Mutating a minibinder against a CENP-V/GFA domain-containing protein

The target was a CENP-V/GFA domain-containing protein from Dothideomycetes.

Target sequence: MSTYKGVCHCKHHQWEVTLNDEQSKHILCHCDTCKILGGGAFTMNQIIPKSALKITQGGEPSKYTYKGDSGNSVDCYYCPHCTTHIYHHQQVMGPDTIILRTSLLPEGRKNFDVGAEIYGKDKMKWEKEVAHTFDVLPPQ

Starting minibinder sequence: GEEQELFNRYAEESNRLVKAGEYDAALEVLKEMKRLFPDDEDFQMVQLAYRILNPGFAGQIEEMLRQR

Here is the predicted structure of the unmutated complex.
Amino acid sequence: MSTYKGVCHCKHHQWEVTLNDEQSKHILCHCDTCKILGGGAFTMNQIIPKSALKITQGGEPSKYTYKGDSGNSVDCYYCPHCTTHIYHHQQVMGPDTIILRTSLLPEGRKNFDVGAEIYGKDKMKWEKEVAHTFDVLPPQ
Amino acid sequence: GEEQELFNRYAEESNRLVKAGEYDAALEVLKEMKRLFPDDEDFQMVQLAYRILNPGFAGQIEEMLRQR
Repeated sequence: MSTYKGVCHCKHHQWEVTLNDEQSKHILCHCDTCKILGGGAFTMNQIIPKSALKITQGGEPSKYTYKGDSGNSVDCYYCPHCTTHIYHHQQVMGPDTIILRTSLLPEGRKNFDVGAEIYGKDKMKWEKEVAHTFDVLPPQ
Repeated sequence: GEEQELFNRYAEESNRLVKAGEYDAALEVLKEMKRLFPDDEDFQMVQLAYRILNPGFAGQIEEMLRQR
């Protein structure tokens, strides 16, 4: 288990996350929602227990909620001062599982490998595969 | 809709069983979810999250997903 620090762009929100070796990897999500919300070709994520995340400064992040194609909610947690998206929670995963933006961990940006790519059906034609790519989600 | 509510009840039951470590029972719920919602993206996210978070259960889920 390793503890990584995270900080939003304006530094108002700060957190720590405790990850095992298998969790210390990026999952790249290529879905259209990730492109829209993130402003890039993909987002870099990991699925973790909510208890692994501790907000150390800034208190509860602001929340933006949308409904996926199935009608189930997704709650996105972000810093209202700089718009940094810290994590999201999908209703279908239950209350104790979150998806953390691993690109916001300095160690993640520098050192994490890519463990998988999801929503490969939405990858842009110019992108190369950097890890095993699933059309939607594993297994395929 | 009614299908959405049914899915959510199965998802909640499987989550409760996984948290309790009742993997054989959780697997039976997941089998029924696979039968009823085989291409549902929420089902695929749920089973993926269980495999990532529960290494002791992951092999049973992976075997179930390979069955026809």

Every structure here was computed rather than measured, and every verdict on binding is a prediction drawn from the modelled interface.

Trial 1 made the mutation N15→H in the binder's first helix, where the asparagine only grazed target M93. Predicted affinity rose, and this design became the baseline. The histidine rested against target G94, while binder Q4 gained contacts with target S70 and G71. The larger ring probably reached a loop that the asparagine was too short to meet.

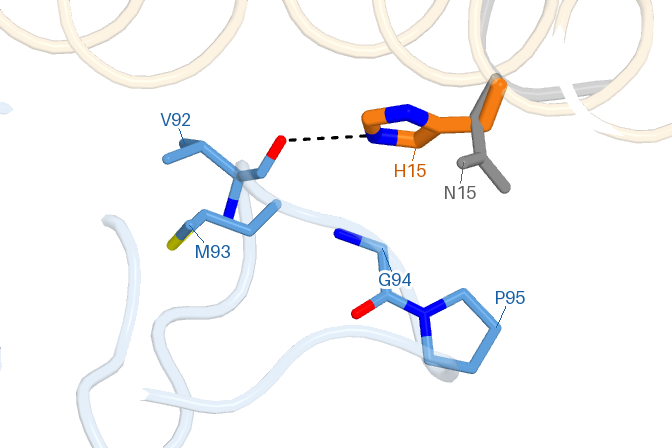
N15→H beside target V92, M93, G94 and P95, with the old side chain gray, the new one orange and target residues blue. The close-ups each come from a single predicted structure, whose polar contacts are dashed; the description keeps to bonds found in a majority of the models.

Trial 2 combined F7→V in helix 1, Q47→N in helix 3 and N54→F in a loop. Binder F7 had touched target V92, Q47 had hydrogen-bonded to the backbone of target P138, and N54 had no steady partner. Predicted affinity was about level, so the baseline stayed. None of the new residues held a lasting contact, which suggests that the lost interactions were dispensable or somehow offset.

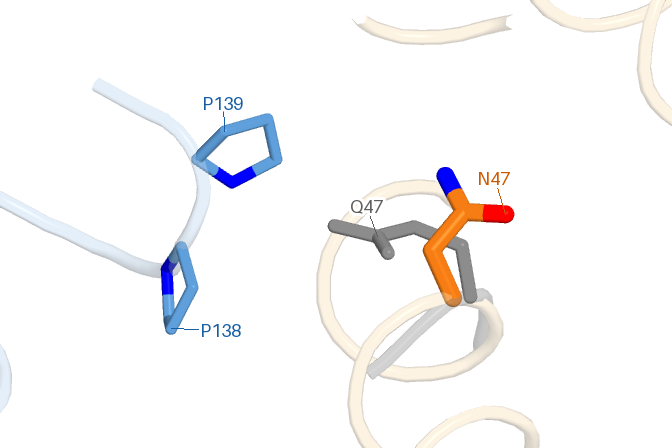
Q47→N near target P138 and P139.

Trial 3 paired Q47→V with L53→T, both in helix 3. The glutamine had bonded to target P138, and the leucine had lain against target I47, I48, P49 and T97. The pair was expected to help, and both were carried forward. The valine made no steady contact, the threonine kept all but target T97, and binder H15 reached target D96. A smaller, partly polar residue may suit position 53, though neither mutation was tested alone.

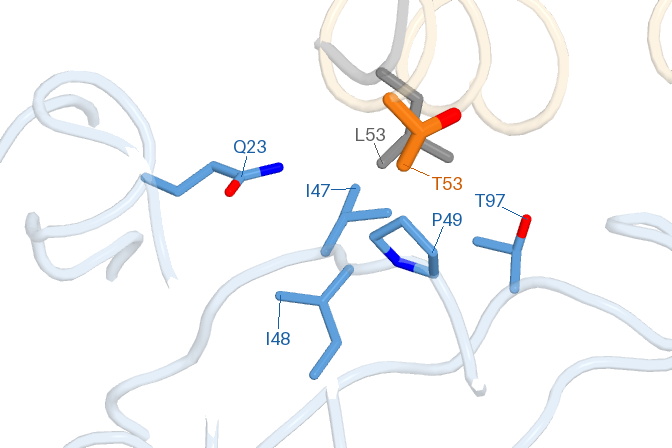
L53→T against target I47, I48, P49 and T97.

Trial 4 tried L48→F in helix 3, where the leucine met target I47 and P138. The prediction hardly moved, and the leucine stayed. The phenylalanine also reached target I27, I118 and L137, while binder T53 lost target P49. Touching more hydrophobic surface was evidently not enough by itself.

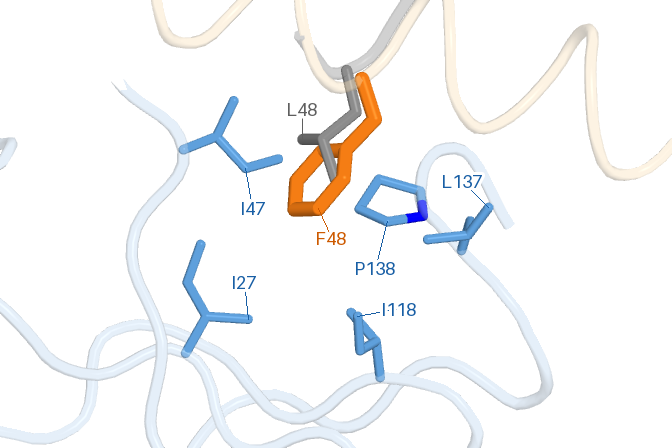
L48→F among target I27, I47, I118, L137 and P138.

Trial 5 made two reversions, H15→N and T53→L, along with R51→M in helix 3. In the baseline, the histidine touched target P95 and hydrogen-bonded to D96, the arginine bonded to the backbone of target Q140, and the threonine met target I47, I48 and P49. Predicted affinity fell. The asparagine and methionine only brushed the target, while the leucine regained target T97. The lost hydrogen bonds are a plausible cause, though the leucine may have contributed.

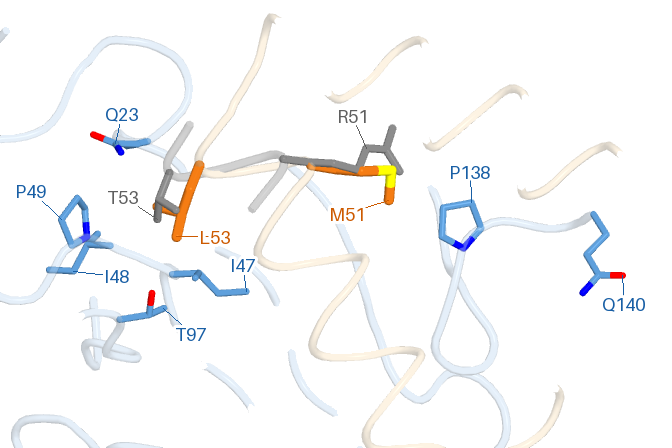
T53→L and R51→M with target I47, P49, T97, P138 and Q140.

In trial 6, Q44→V replaced a helix 3 glutamine that leaned on target L137. This was expected to hurt greatly. The valine touched target V136 and L137, but binder M45 lost L137 and binder H15 lost target D96. Valine branches close to the backbone and is a poor helix former, so it may have disturbed the seating of this helix.

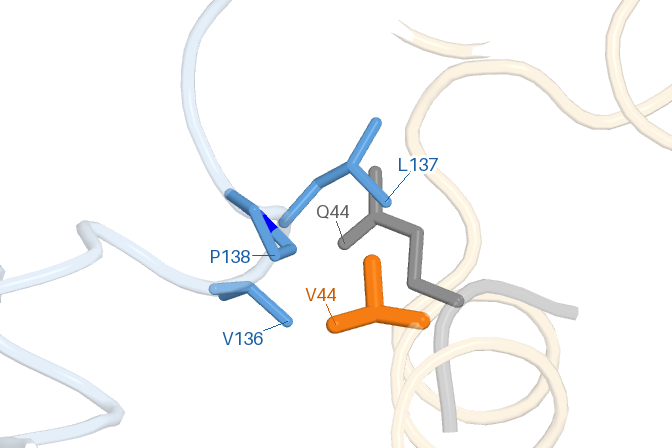
Q44→V beside target V136, L137 and P138.

Trial 7 put E41→D, M45→W and R51→H into helix 3. The glutamate had hydrogen-bonded to target Y119 and touched V136, the methionine had met target M93 and L137, and the arginine had held target Q140. Predicted affinity fell sharply. The aspartate kept the bond to Y119 and the tryptophan spread across a wider patch, but the new histidine had no steady partner, and binder Q4 and H15 lost hydrogen bonds. The bulky indole may have pushed helix 1 out of place.

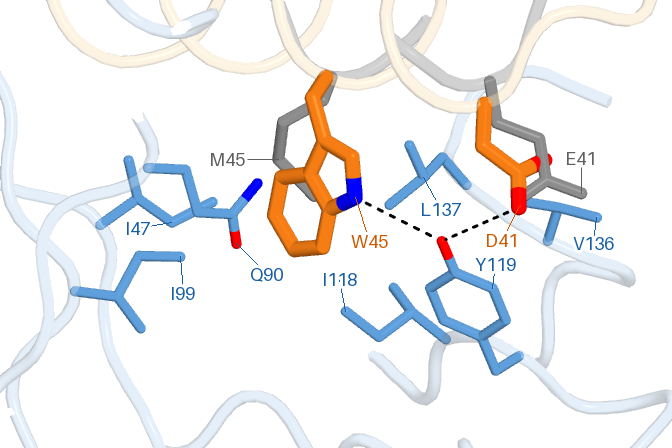
M45→W and E41→D with target Q90, I99, I118, Y119 and L137.

Trial 8 introduced Q4→N, D42→H and L48→R. The helix 1 glutamine had contacted target G71 and N72. In helix 3, the aspartate had hydrogen-bonded to target S70 and N72 and touched V92, and the leucine had met target I47 and P138. The set was expected to hurt badly, and the binder could no longer be placed reliably. Removing a polar anchor and putting a charge in a hydrophobic patch are both plausible causes.

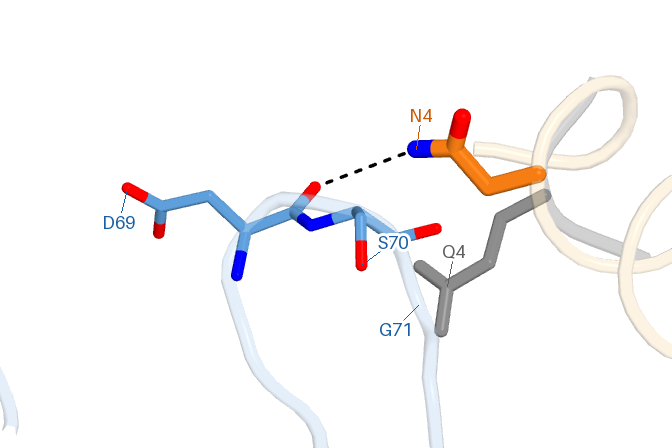
Q4→N near target D69, S70 and G71, with the old binder laid onto the new pose.

Trial 9 joined M45→L to T53→L, altering the residues that faced target M93 and L137 and target I47 through P49, respectively. A fall in predicted affinity followed. Binder L45 added target Q90 and binder L53 added target T97, while binder H15 traded its bond to target D96 for bonds to the nearby backbone. These contacts do not clearly explain the loss.

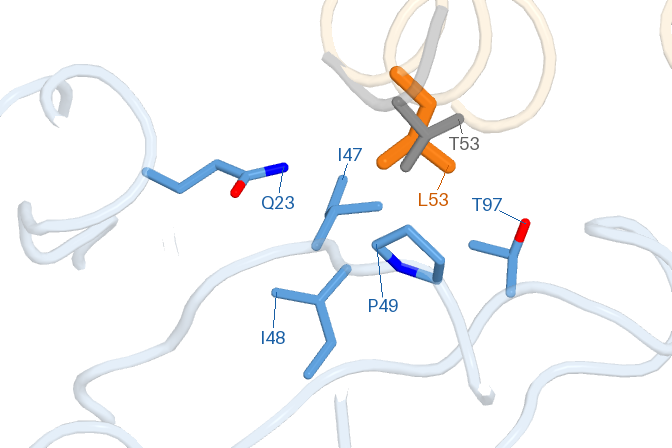
T53→L against target I47, I48, P49 and T97.

Trial 10 tested D42→L, M45→Y and I52→Q, all in helix 3. The aspartate had bonded to target S70 and N72, the methionine had met target M93 and L137, and the isoleucine had touched target I47. Predicted affinity fell steeply, and no dependable binding arrangement emerged. Leucine cannot make the aspartate's hydrogen bonds, and the other mutations brought polar groups to hydrophobic contacts, so any of them could have mattered.

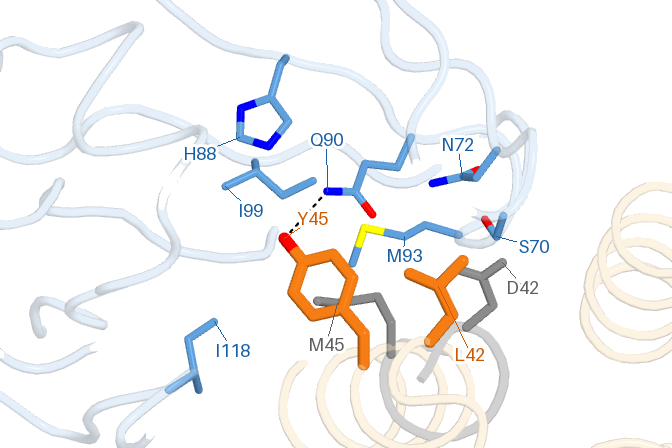
M45→Y and D42→L with target S70, N72, Q90 and M93.

Trial 11 changed only the methionine lying against target M93 and L137, with M45→I. The mutation was expected to hurt. Isoleucine kept both partners and added target Q90 and V92, but binder Q4 lost its hydrogen bond to target N72. The site may prefer methionine's slender, flexible chain to a stiffer, branched one.

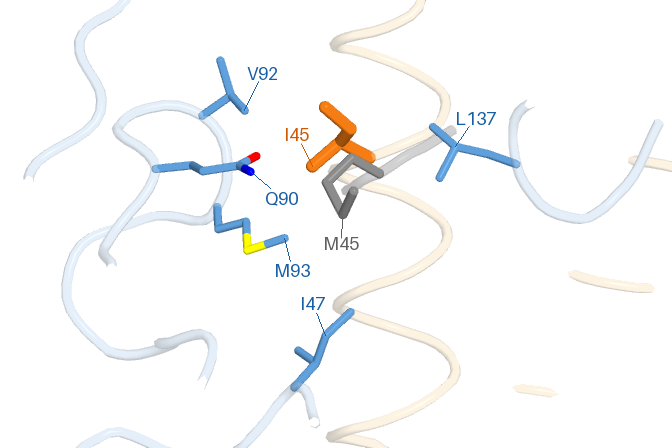
M45→I among target Q90, V92, M93 and L137.

Trial 12 combined V29→I in helix 2 with Q44→Y and L48→F. The valine had no lasting target contact, the glutamine touched target L137, and the leucine met target I47 and P138. Predicted affinity rose, and all three entered the baseline. The isoleucine stayed out of the interface, the tyrosine lay against target L137 and P139, the phenylalanine again covered its broader patch, and binder A49 gained target I47. Aromatic rings stack well on proline, and L48→F alone had been neutral, so the tyrosine is a plausible contributor, although its effect was not isolated.

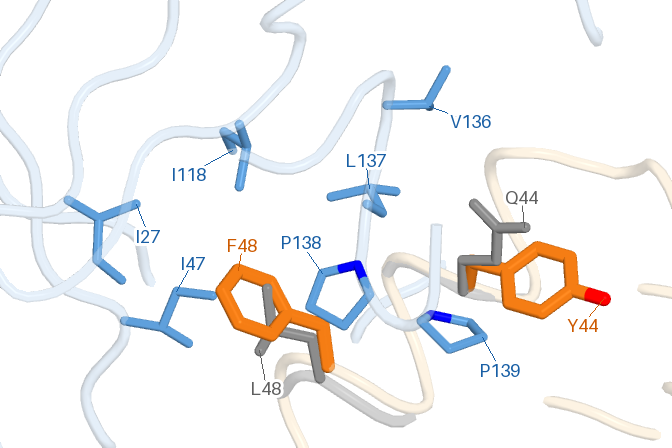
L48→F and Q44→Y with target I27, I47, I118, L137, P138 and P139.

Trial 13 made H15→F and D42→F. In the new baseline, the histidine rested on target G94 and the aspartate still bonded to target S70 and N72. Together they were expected to hurt severely. Binder F15 touched target M93 through P95, and binder F42 touched target S70 and V92 without hydrogen bonds. Binder E41 also lost target Y119. The added nonpolar contact probably could not repay the missing polar interactions.

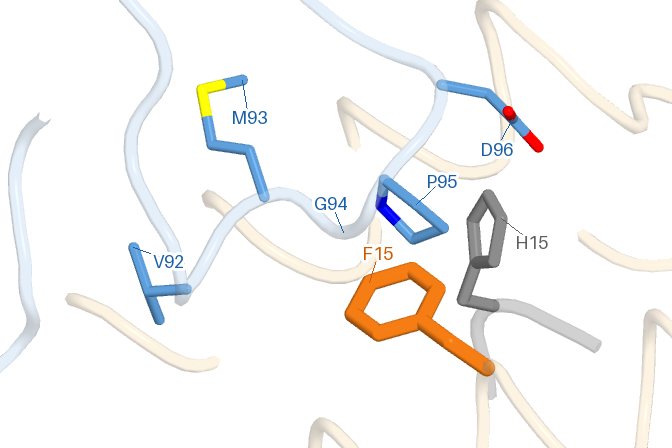
H15→F beside target M93, G94, P95 and D96.

Trial 14 paired F7→W, at a contact with target V92, with Y44→I, where the tyrosine had covered target L137 and P139. Predicted affinity fell a long way. The tryptophan kept V92, but the isoleucine held only L137, and binder N8 lost its bond to target N72. As with valine earlier, branching near the backbone may fit position 44 poorly, though the tryptophan could share the blame.

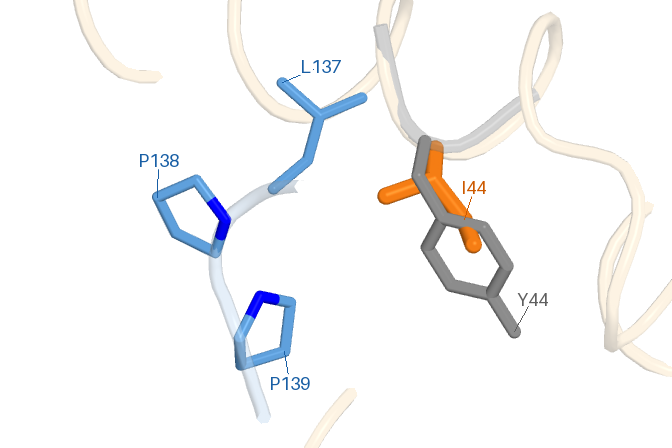
Y44→I beside target L137, P138 and P139.

Trial 15 brought E41→R and A49→R into helix 3. The glutamate had engaged target Y119 and V136, and the alanine had sat against target I47 and M93. The fall in predicted affinity was large, and the binder's placement became uncertain. Arginine probably could not fit the alanine's small hydrophobic site, and the charge reversal at position 41 may have added to the cost.

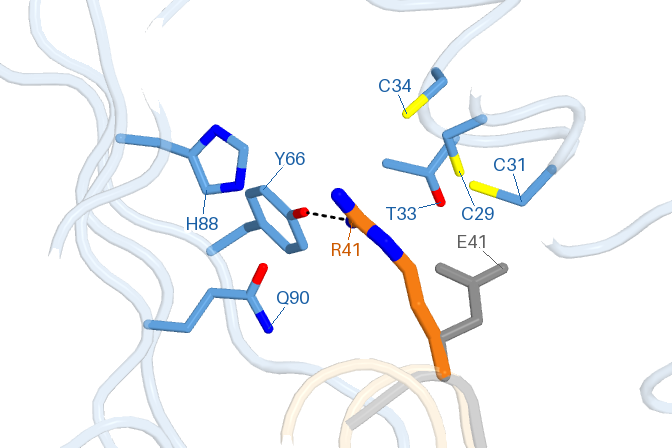
E41→R near target C29, C31, Y66 and H88, with the old binder laid onto the new pose.

In trial 16, V46→A shortened a helix 3 residue touching target V92, and T53→Y enlarged the one beside target I47, I48 and P49. These were expected to hurt a great deal. Without a trustworthy model of the complex, lost packing at position 46 and crowding at position 53 remain guesses.

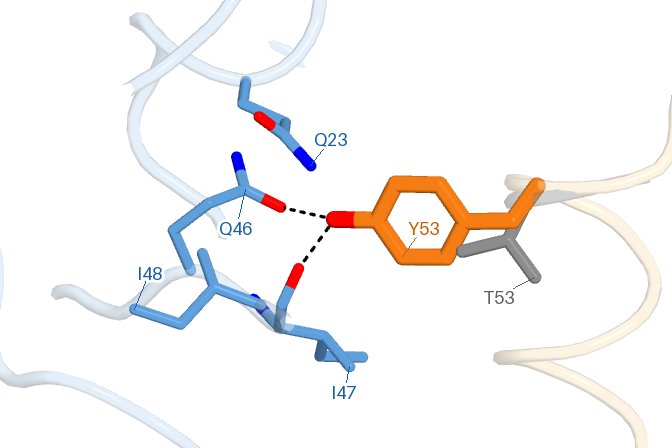
T53→Y near target Q23, Q46, I47 and I48, with the old binder laid onto the new pose.

Trial 17 grouped E41→D and M45→L with A58→F in helix 4. The glutamate had bonded to target Y119, the methionine had met target M93 and L137, and the alanine had no steady partner. Predicted affinity fell heavily. The aspartate touched only target V136, the leucine added target Q90 and V92, and the phenylalanine found nothing. Binder N8 and D42 both lost their bonds to target N72, so a weakened polar network seems a likely reason.

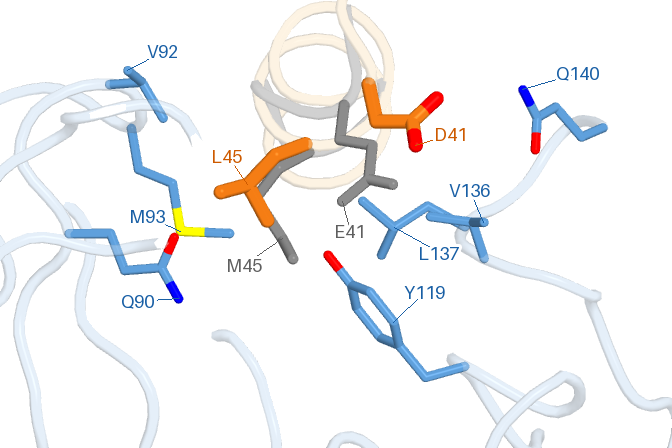
M45→L and E41→D with target Q90, V92, M93, Y119, V136 and L137.

Trial 18 applied E41→T, M45→F and A49→I to the helix 3 face that met target Y119, V136, M93, L137 and I47. The combination was expected to hurt greatly. The binder shifted, with the threonine bonding to target D69 and the new phenylalanine meeting target Q90, M93 and I99. The isoleucine kept the alanine's partners, but binder F48 left target I27 and I47. Extra bulk in the middle of the interface may have forced the move.

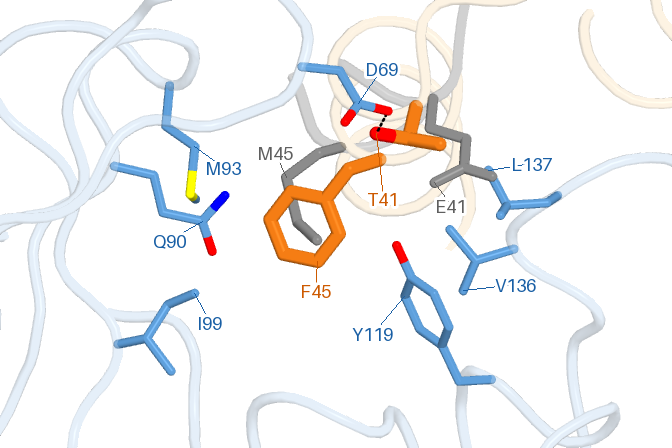
M45→F and E41→T with target D69, Q90, M93, I99 and Y119.

Trial 19 tested A49→I alone, where the alanine nestled against target I47 and M93. Predicted affinity fell sharply. The isoleucine touched the same residues, but binder Y44, F48 and I52 lost target P139, L137 and I47, respectively. The larger side chain probably acted as a wedge, loosening its neighbors.

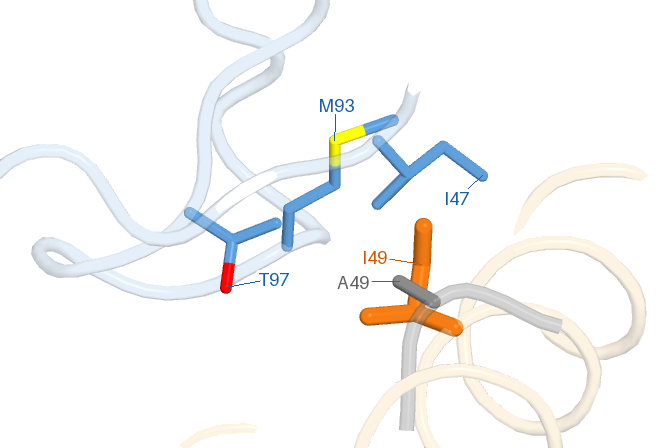
A49→I beside target I47, M93 and T97.

The best design overall came from trial 12 and carried N15→H, V29→I, Q44→Y, Q47→V, L48→F and L53→T. Its predicted affinity was far above that of the starting design, and its interface was modelled with confidence.

Final sequence: GEEQELFNRYAEESHRLVKAGEYDAALEILKEMKRLFPDDEDFYMVVFAYRITNPGFAGQIEEMLRQR

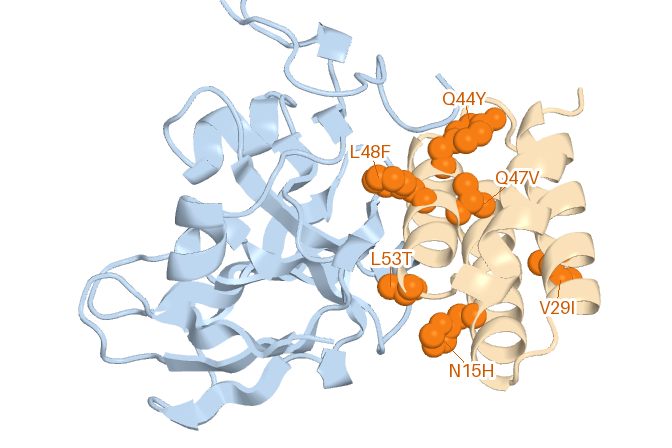
The whole final complex, with the target pale blue, the binder pale orange and the side chains that differ from the start as orange spheres.

For this target, the predictions favor a binder whose third helix presents a closely fitted hydrophobic face. At its center they favor flexible M45 against target M93 and L137, small A49 against target I47 and M93, and V46 on target V92. Around these, the best design placed aromatic Y44 by target L137 and P139, F48 in the patch around target I47 and I118, I52 on target I47, and compact T53 by target P49. Several of these choices were tested only in combination.

The predictions also favor keeping the polar anchors: binder D42 bonded to target S70 and N72, and binder E41 bonded to target Y119. Helix 1 supports them, with H15 on the target loop around G94, N8 bonded to target N72, and K19 in a salt bridge with target D96, though N8 and K19 were never varied. The models disfavor valine or isoleucine at binder position 44, branched or aromatic replacements at 45, added bulk at 49, and combinations that remove D42 or put arginine into the hydrophobic face. Side chains that touched more of the target often came with lost contacts elsewhere, so the predictions favor those that fit without displacing their neighbors.